# Side-chain substitutions in a minibinder against a Comamonas tail assembly chaperone

The starting design was a helical minibinder of 65 residues, modelled against a tail assembly chaperone from an unclassified Comamonas, or possibly one domain of it.

Target sequence: MAIKLGNRPETFAQRTVTFPMPDGTTGKIKYKGVYRTRTDFGEMLDQMNADKEDGPAVDEKTRWEQLFSQGSESNGRFLVAAIKTWDAEIELDVESLTQFSDELPGGAAALLEDYRQICLNGRLGN

Starting binder sequence: SEKAEEVKRLKKELSEEDKETVDIIRKKAKKRGYSEEFISEILLEVIDASFQGDYGEVFFIYNAL

Predicted starting complex, target first:
Amino acid sequence: MAIKLGNRPETFAQRTVTFPMPDGTTGKIKYKGVYRTRTDFGEMLDQMNADKEDGPAVDEKTRWEQLFSQGSESNGRFLVAAIKTWDAEIELDVESLTQFSDELPGGAAALLEDYRQICLNGRLGN
Amino acid sequence: SEKAEEVKRLKKELSEEDKETVDIIRKKAKKRGYSEEFISEILLEVIDASFQGDYGEVFFIYNAL
């Protein structure tokens, strides 16, 4: 097979992540990520960070709640941009993926890292 | 603070790549306006994840900030 440049498929090939569920079983998700080059991935990160408000005041009484609430939305938005299709019975929208990131952070973290590794390093992550 | 000193001590034991990641996360947390004490708490979680090789958790925290 000849190696060619300039081919921009819609998605990467299907991948599988596993993560622990709260009930002790192993969760498993198959997904196809949106194809992004290393430069495209950098632009994605820059855009995600630019959409956040800079230096908001932090209520020290609820700082952990604020971090995790804002973080779940940030991670949810990342996953909506990264995942083209998946086999989870969860809609690929910001509200649903914010909830997913909040309730199943191990799954969100696994997907985030798997997608990052493909984009940056071309690795078939383990 | 006690946590800030613990961060300094434990950070020295990380790989150079992981030290750089901690510095990036520190900068992000400062930009968000978190107190130095809370930043130290966040960084201890990042360092712990790094020692375990849990880079999904590290990226999860990075993206949360």
């Amino acid at each position: 097979m000849a190696i060619k440049l300039g081919n921009r498929p819609e998605t990467f090939a299907q991948r599988t992540v596993t993560f622990p569920m709260p009930d002790g079983t192993t969760g498993k998700i198959k997904y196809k990520g949106v194809y992004r080059t290393r430069t495209d991935f950098g632009e994605m990160l820059d855009q995600m960070n630019a959409d956040k408000e800079d230096g908001p005041a932090v209520d020290e009484k609820t700082r952990w709640e604020q971090l995790f609430s804002q973080g779940s939305e940030s991670n949810g938005r990342f996953l909506v941009a990264a995942i083209k299709t998946w086999d989870a019975e969860i809609e690929l929208d910001v509200e649903s993926l914010t909830q997913f990131s909040d309730e199943l952070p191990g799954g969100a973290a696994a997907l985030l890292e798997d997608y990052r590794q493909i984009c940056l390093n071309g690795r078939l992550g383990n | 603070s006690e946590k800030a000193e613990e961060v300094k001590r434990l950070k020295k034991e990380l790989s150079e790549e992981d030290k750089e990641t901690v510095d990036i996360i520190r900068k992000k947390a400062k930009k968000r306006g978190y107190s130095e004490e809370f930043i130290s708490e966040i960084l201890l979680e990042v360092i712990d994840a790094s020692f375990q090789g849990d880079y999904g958790e590290v990226f999860f925290i990075y993206n949360a900030l």

The binder's second helix and the following loop lay along the target from Asn49 to Val58, and its third helix met target Arg63, Trp64 and Leu67. Its fourth helix rested on a largely hydrophobic target surface that included Leu45, Phe78 and Leu112.

All structures and binding outcomes described here came from computation, not measurement. Each step substituted binder residues in the parent, meaning the best design up to that point.

## 1. Tyr34Asn

Tyr34, in the loop after helix 2, packed against target Val58 and Leu67. Set against the parent, the Tyr34Asn variant was indistinguishable in predicted binding and was not kept. Asn34 made no persistent contact, suggesting that the ring was dispensable.

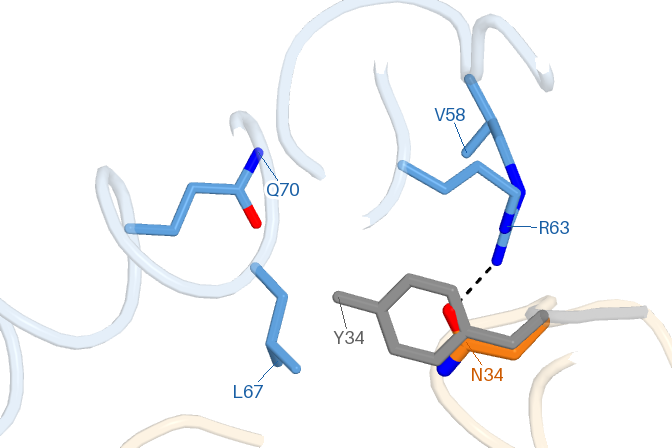
Tyr34Asn near target Val58, Leu67 and Gln70, with the old side chain in gray, the new one in orange and target residues in blue. Each close-up shows one of several predicted models, with close polar atoms joined by dashes; the text goes by what most predictions agree on, which may be fewer bonds.

## 2. Glu41Ile and Phe60Ser

Glu41, in helix 3, formed a salt bridge with target Arg63 and both hydrogen-bonded to and packed against target Trp64. Phe60, in helix 4, contacted target Asn75, Pro105, Ala108, Ala109 and Leu112. The variant performed worse than the parent in the model. Ile41 kept only the packing, while Ser60 hydrogen-bonded to target Asn75 and touched Ala109. Either loss of contacts could have been responsible.

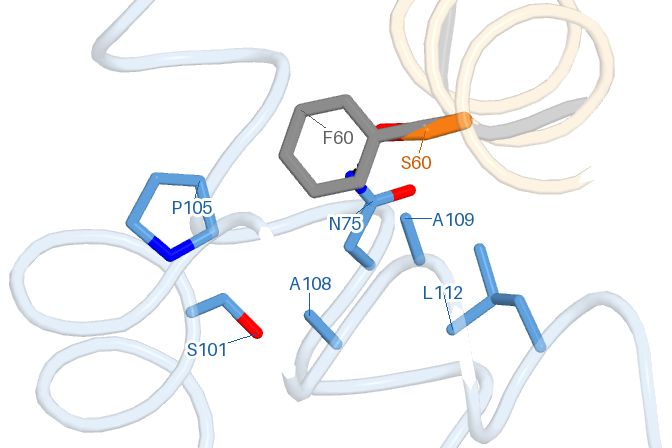
Phe60Ser near target Asn75, Pro105, Ala109 and Leu112.

## 3. Tyr34Leu and Tyr55Asn

Tyr34 lay on target Val58 and Leu67, while Tyr55, in helix 4, grazed target Glu113 and Arg116. The pair was predicted to be unfavorable for binding. Leu34 retained only target Val58, and Asn55 rested against target Glu113. Hydrogen bonds from the binder's tip to target Asn49 and Lys52 also disappeared, but the substitutions' effects could not be separated.

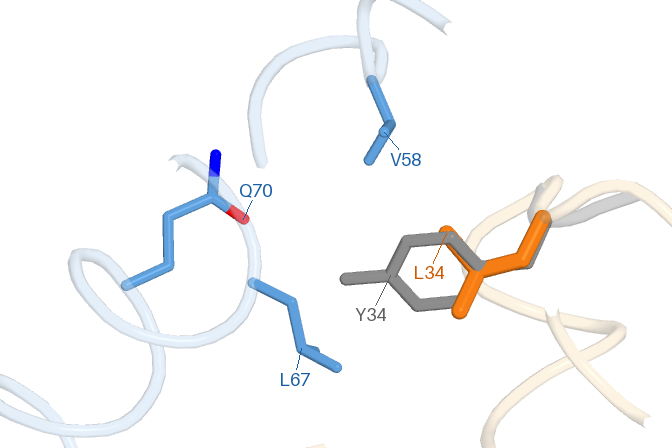
Tyr34Leu near target Val58, Leu67 and Gln70.

## 4. Tyr34Phe and Leu65Gln

This step removed the hydroxyl from Tyr34, beside target Val58 and Leu67, and replaced the terminal Leu65, whose backbone hydrogen-bonded to target Lys52. Predicted binding was far inferior to the parent's. The model could not place the binder reliably, leaving no contacts to explain the decline.

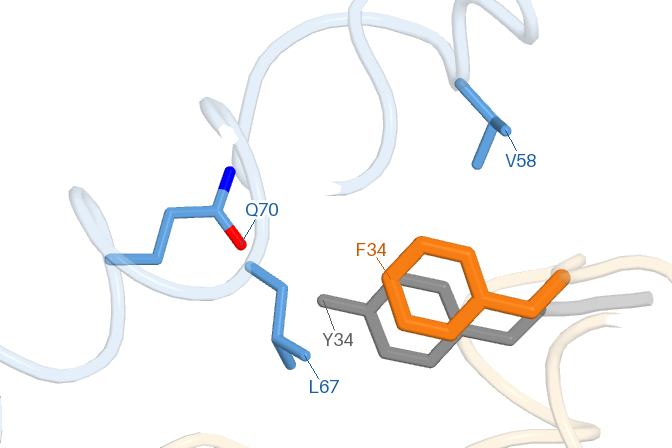
Tyr34Phe near target Val58, Leu67 and Gln70.

## 5. Phe59Lys and Asn63Leu

In helix 4, Phe59 packed against target Leu45, Phe78, Leu112 and Arg116, and Asn63 hydrogen-bonded to target Lys52, Ser74 and Asn75. The variant performed far worse than the parent in the prediction, and its placement was uncertain. Burying a lysine among hydrophobic residues and beside an arginine would plausibly be costly, although this step did not isolate that effect.

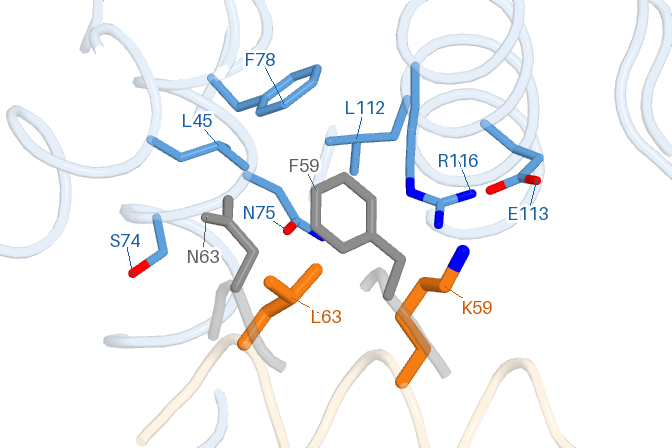
Phe59Lys and Asn63Leu near target Leu45, Asn75, Phe78, Leu112 and Arg116.

## 6. Phe60Ser

Phe60, whose contacts ran from target Asn75 to Pro105, Ala108, Ala109 and Leu112, was now replaced alone. Phe60Ser was predicted to be favorable for binding, and the variant became the parent. Ser60 made only a hydrogen bond to target Asn75. The contacts did not explain the gain, though the ring may have been too bulky here. The result pointed to Glu41Ile as the liability in step 2.

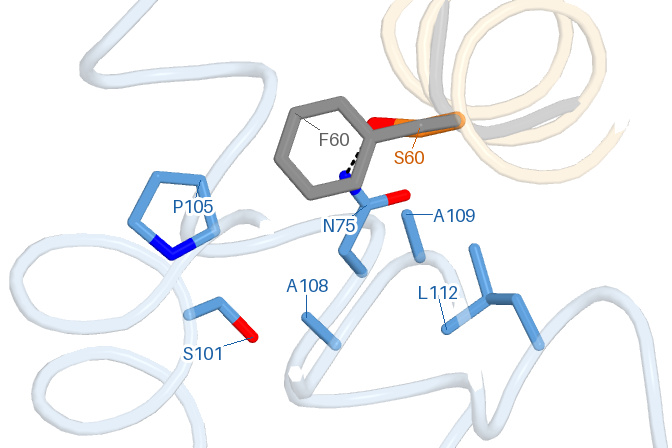
Phe60Ser near target Asn75, Ala108, Ala109 and Leu112.

## 7. Ser60Val and Ala64Tyr

Ser60 hydrogen-bonded to target Asn75, and Ala64, at the end of helix 4, sat against target Gly71. Computed binding could not be distinguished from that of the parent, which was retained. Val60 touched target Ala109, and Tyr64 spread across target Leu67, Phe68, Gly71 and Asn75. The added packing may have merely offset the lost hydrogen bond.

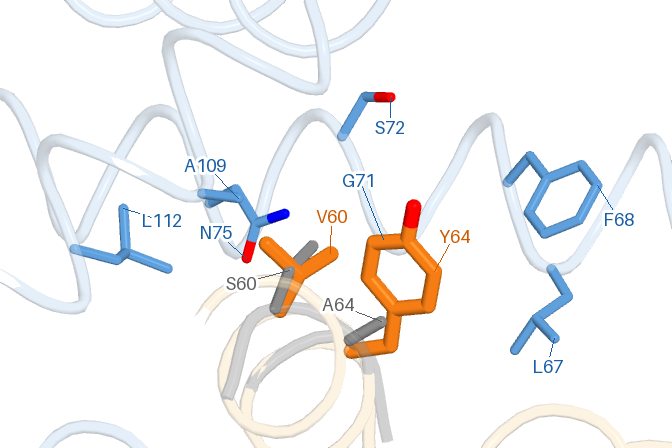
Ser60Val and Ala64Tyr near target Leu67, Phe68, Gly71, Asn75 and Ala109.

## 8. Lys28Ala

Lys28, in helix 2, hydrogen-bonded to target Asn49 while lying near the like charge of target Lys52. The Lys28Ala variant was predicted to perform worse than the parent. Ala28 had no lasting contact, and some helix 4 packing was lost. The hydrogen bond was probably worth more than any relief from repulsion.

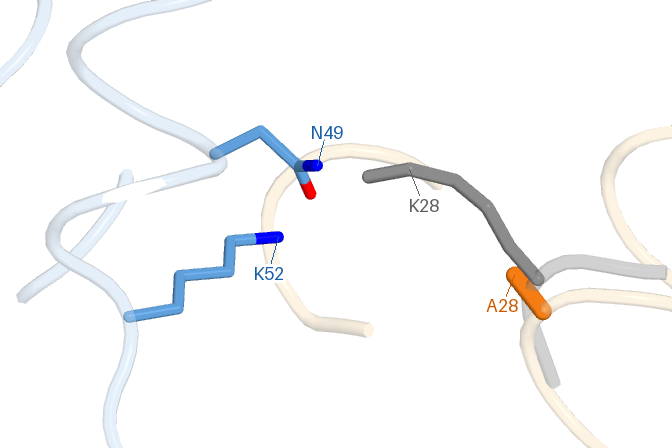
Lys28Ala near target Asn49 and Lys52.

## 9. Leu65Ile

In this parent, Leu65 only brushed target Lys52 and Leu67. Leu65Ile was neutral for predicted binding and was not adopted. Ile65 formed a backbone hydrogen bond to target Lys52, an interaction that requires no particular side chain.

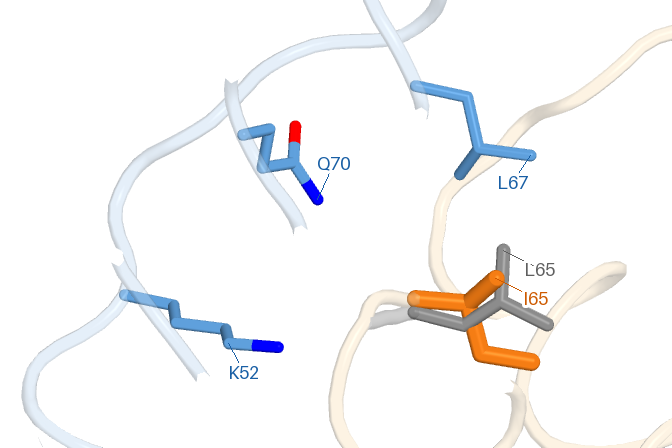
Leu65Ile near target Lys52, Leu67 and Gln70.

## 10. Asn63Tyr

Asn63 packed against target Phe78 alongside its hydrogen bonds to target Lys52, Ser74 and Asn75. Compared with the parent, Asn63Tyr was far inferior in modelled binding. No dependable binding arrangement emerged, perhaps because a long, rigid ring could not fit this site.

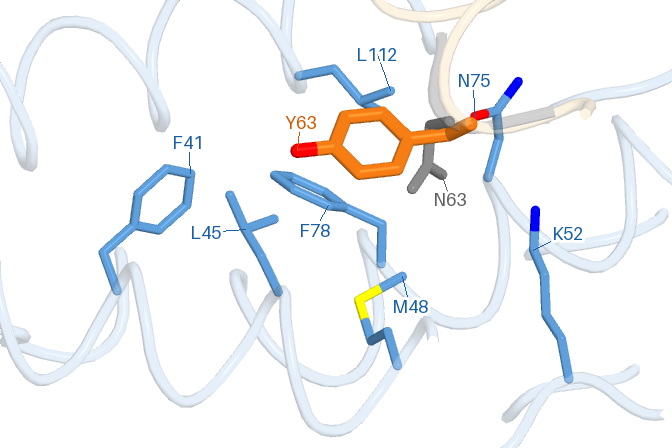
Asn63Tyr near target Leu45, Met48, Lys52, Phe78 and Leu112.

## 11. Tyr34Asp

Tyr34 now packed only against target Leu67. The Tyr34Asp variant performed worse than the parent in the model. Asp34 scarcely reached target Val58. Since the similarly sized asparagine had been tolerated in the earlier parent, the likely cost was a negative charge beside nonpolar residues.

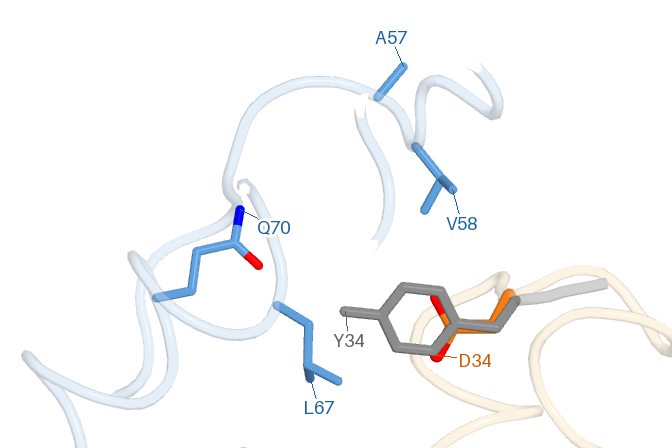
Tyr34Asp near target Ala57, Val58 and Leu67.

## 12. Phe38Met

Phe38, in helix 3, packed against target Arg63, Trp64 and Leu67. Phe38Met was predicted to be unfavorable for binding. Met38 touched the same residues, but binder Glu41 lost its salt bridge to target Arg63. The rigid ring may have helped hold that arginine in position.

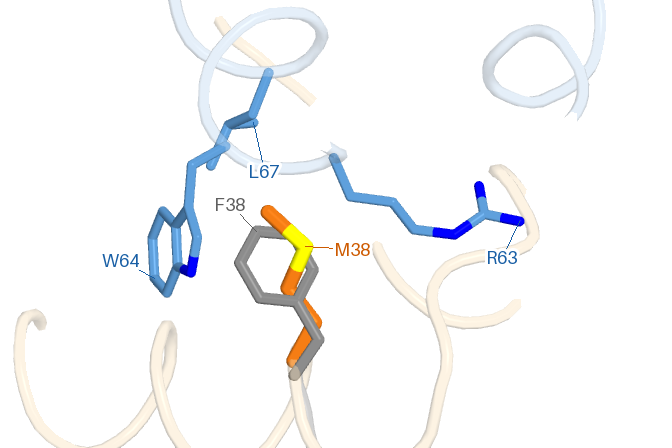
Phe38Met near target Arg63, Trp64 and Leu67.

## 13. Arg32Met

Arg32, in helix 2, rested against target Lys52 despite their shared charge. Predicted binding of Arg32Met was inferior to the parent's. Met32 made only glancing contact with target Val58 and Gln70. This partly polar surface may suit a long hydrogen-bond donor, as arginine had bonded to target Glu53 and Gln70 in the starting design.

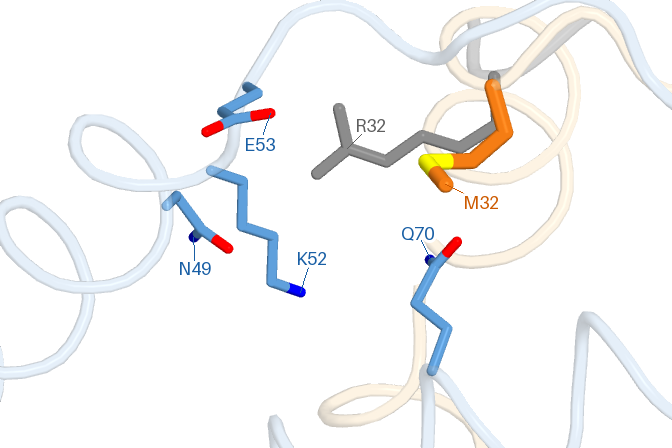
Arg32Met near target Lys52, Glu53 and Gln70.

## 14. Phe59Met

Phe59 lay against target Phe78, Leu112 and Arg116. The Phe59Met variant performed on par with the parent in the prediction and was not carried forward. Met59 preserved those contacts, suggesting that hydrophobic bulk mattered more here than aromaticity.

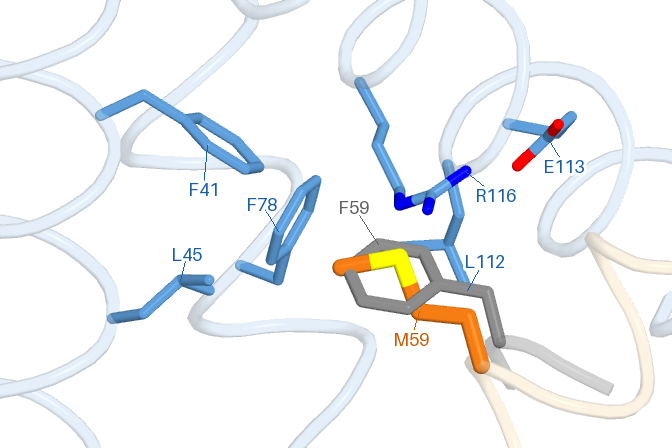
Phe59Met near target Phe78, Leu112 and Arg116.

## 15. Gly33Ser and Glu57Leu

Gly33, in the loop, and Glu57, in helix 4, lightly touched target Val58 and Ala109, respectively. Together the substitutions were predicted to be strongly unfavorable. Ser33 still skimmed target Val58, Leu57 had no stable contact, and packing shifted at the end of helix 4. These modest changes did not account for so large a decline. The loop may have needed glycine's backbone freedom, but neither substitution was tested alone.

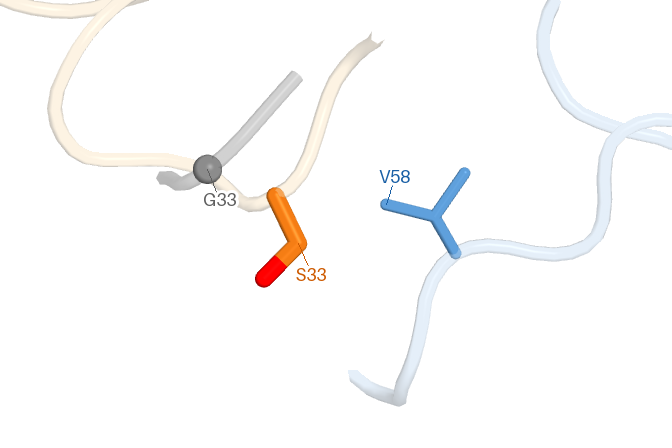
Gly33Ser near target Val58, with the old binder superimposed on the new pose.

## 16. Glu41Val

Glu41 paired with target Arg63 and hydrogen-bonded to target Trp64. Set against the parent, Glu41Val was far inferior in computed binding. Val41 packed against the tryptophan but made neither polar interaction. Together with the isoleucine in step 2, this suggested that the carboxylate was what mattered.

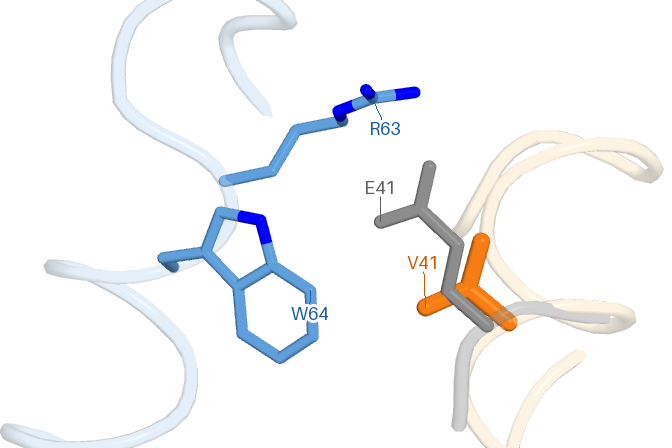
Glu41Val near target Arg63 and Trp64.

## 17. Tyr34Ile and Glu45Tyr

Tyr34 contacted target Leu67, whereas Glu45, in helix 3, had no consistent partner. The variant was predicted to perform better than the parent and replaced it. Ile34 made no regular contact, while Tyr45 packed against target Trp64 and binder Leu65 settled onto target Leu67. The new aromatic contact was a plausible source of the gain, although the pairing left the credit unresolved.

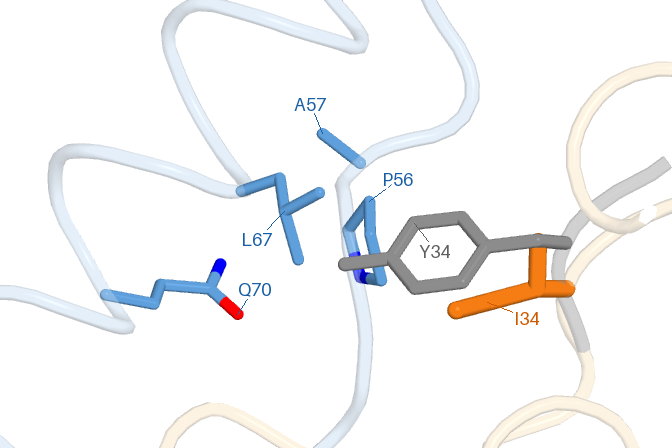
Tyr34Ile near target Pro56, Ala57 and Leu67.

## 18. Asn63Leu

Asn63 still hydrogen-bonded to target Lys52, Ser74 and Asn75 and touched Phe78. Asn63Leu was favorable for predicted binding and was kept. Leu63 lost the bond to target Asn75, but its backbone bonded to target Lys52 and Ser74, and its side chain packed against target Phe78 and Leu112. Binder Phe59 also reached target Phe41. Leucine apparently filled a hydrophobic space too tight for tyrosine. This implicated Phe59Lys in step 5, although the parents differed.

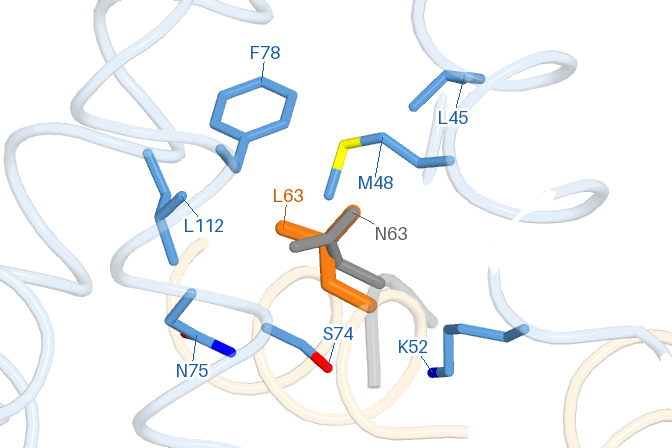
Asn63Leu near target Lys52, Ser74, Phe78 and Leu112.

## The final design and what the target favors

The best design overall carried Tyr34Ile, Glu45Tyr, Phe60Ser and Asn63Leu. It was predicted to bind far better than the starting design, with a confidently modelled interface.

Final binder sequence: SEKAEEVKRLKKELSEEDKETVDIIRKKAKKRGISEEFISEILLYVIDASFQGDYGEVFSIYLAL

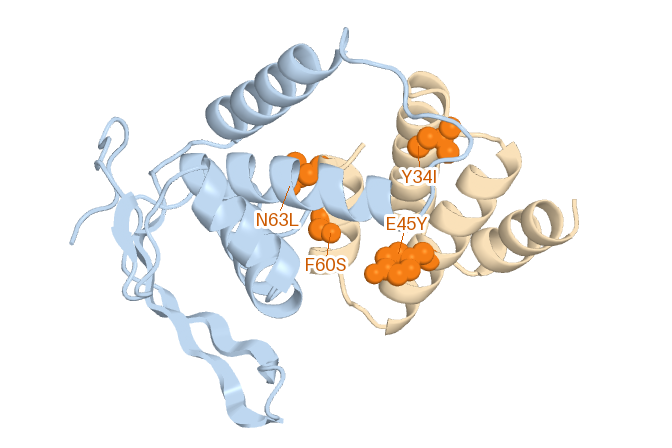
The final complex, with the target in pale blue, the binder in pale orange and side chains that differ from the start as orange spheres.

On binder helix 4, the predictions favored hydrophobic side chains facing the target surface formed by Phe41, Leu45, Phe78 and Leu112. Phenylalanine or methionine served at position 59, where lysine appeared unsuitable. Position 63 favored leucine over asparagine and strongly disfavored tyrosine. At position 60, serine was preferred to phenylalanine despite making fewer contacts.

Around target Arg63, Trp64 and Leu67, the predictions favored glutamate at binder position 41 and phenylalanine at 38. Tyrosine at 45, which covered target Trp64 and Phe68 in the final complex, was part of a favorable pair. On helix 2, they favored Lys28 and Arg32 as hydrogen-bond donors to target Asn49 and Gln70, despite the nearby target Lys52. Binder position 34 did not need a ring, but aspartate was disfavored there.

The predictions argued against trading Lys28, Arg32 or Glu41 for nonpolar side chains, and for caution at Gly33 and Glu57, whose joint replacement was costly although both barely reached the target.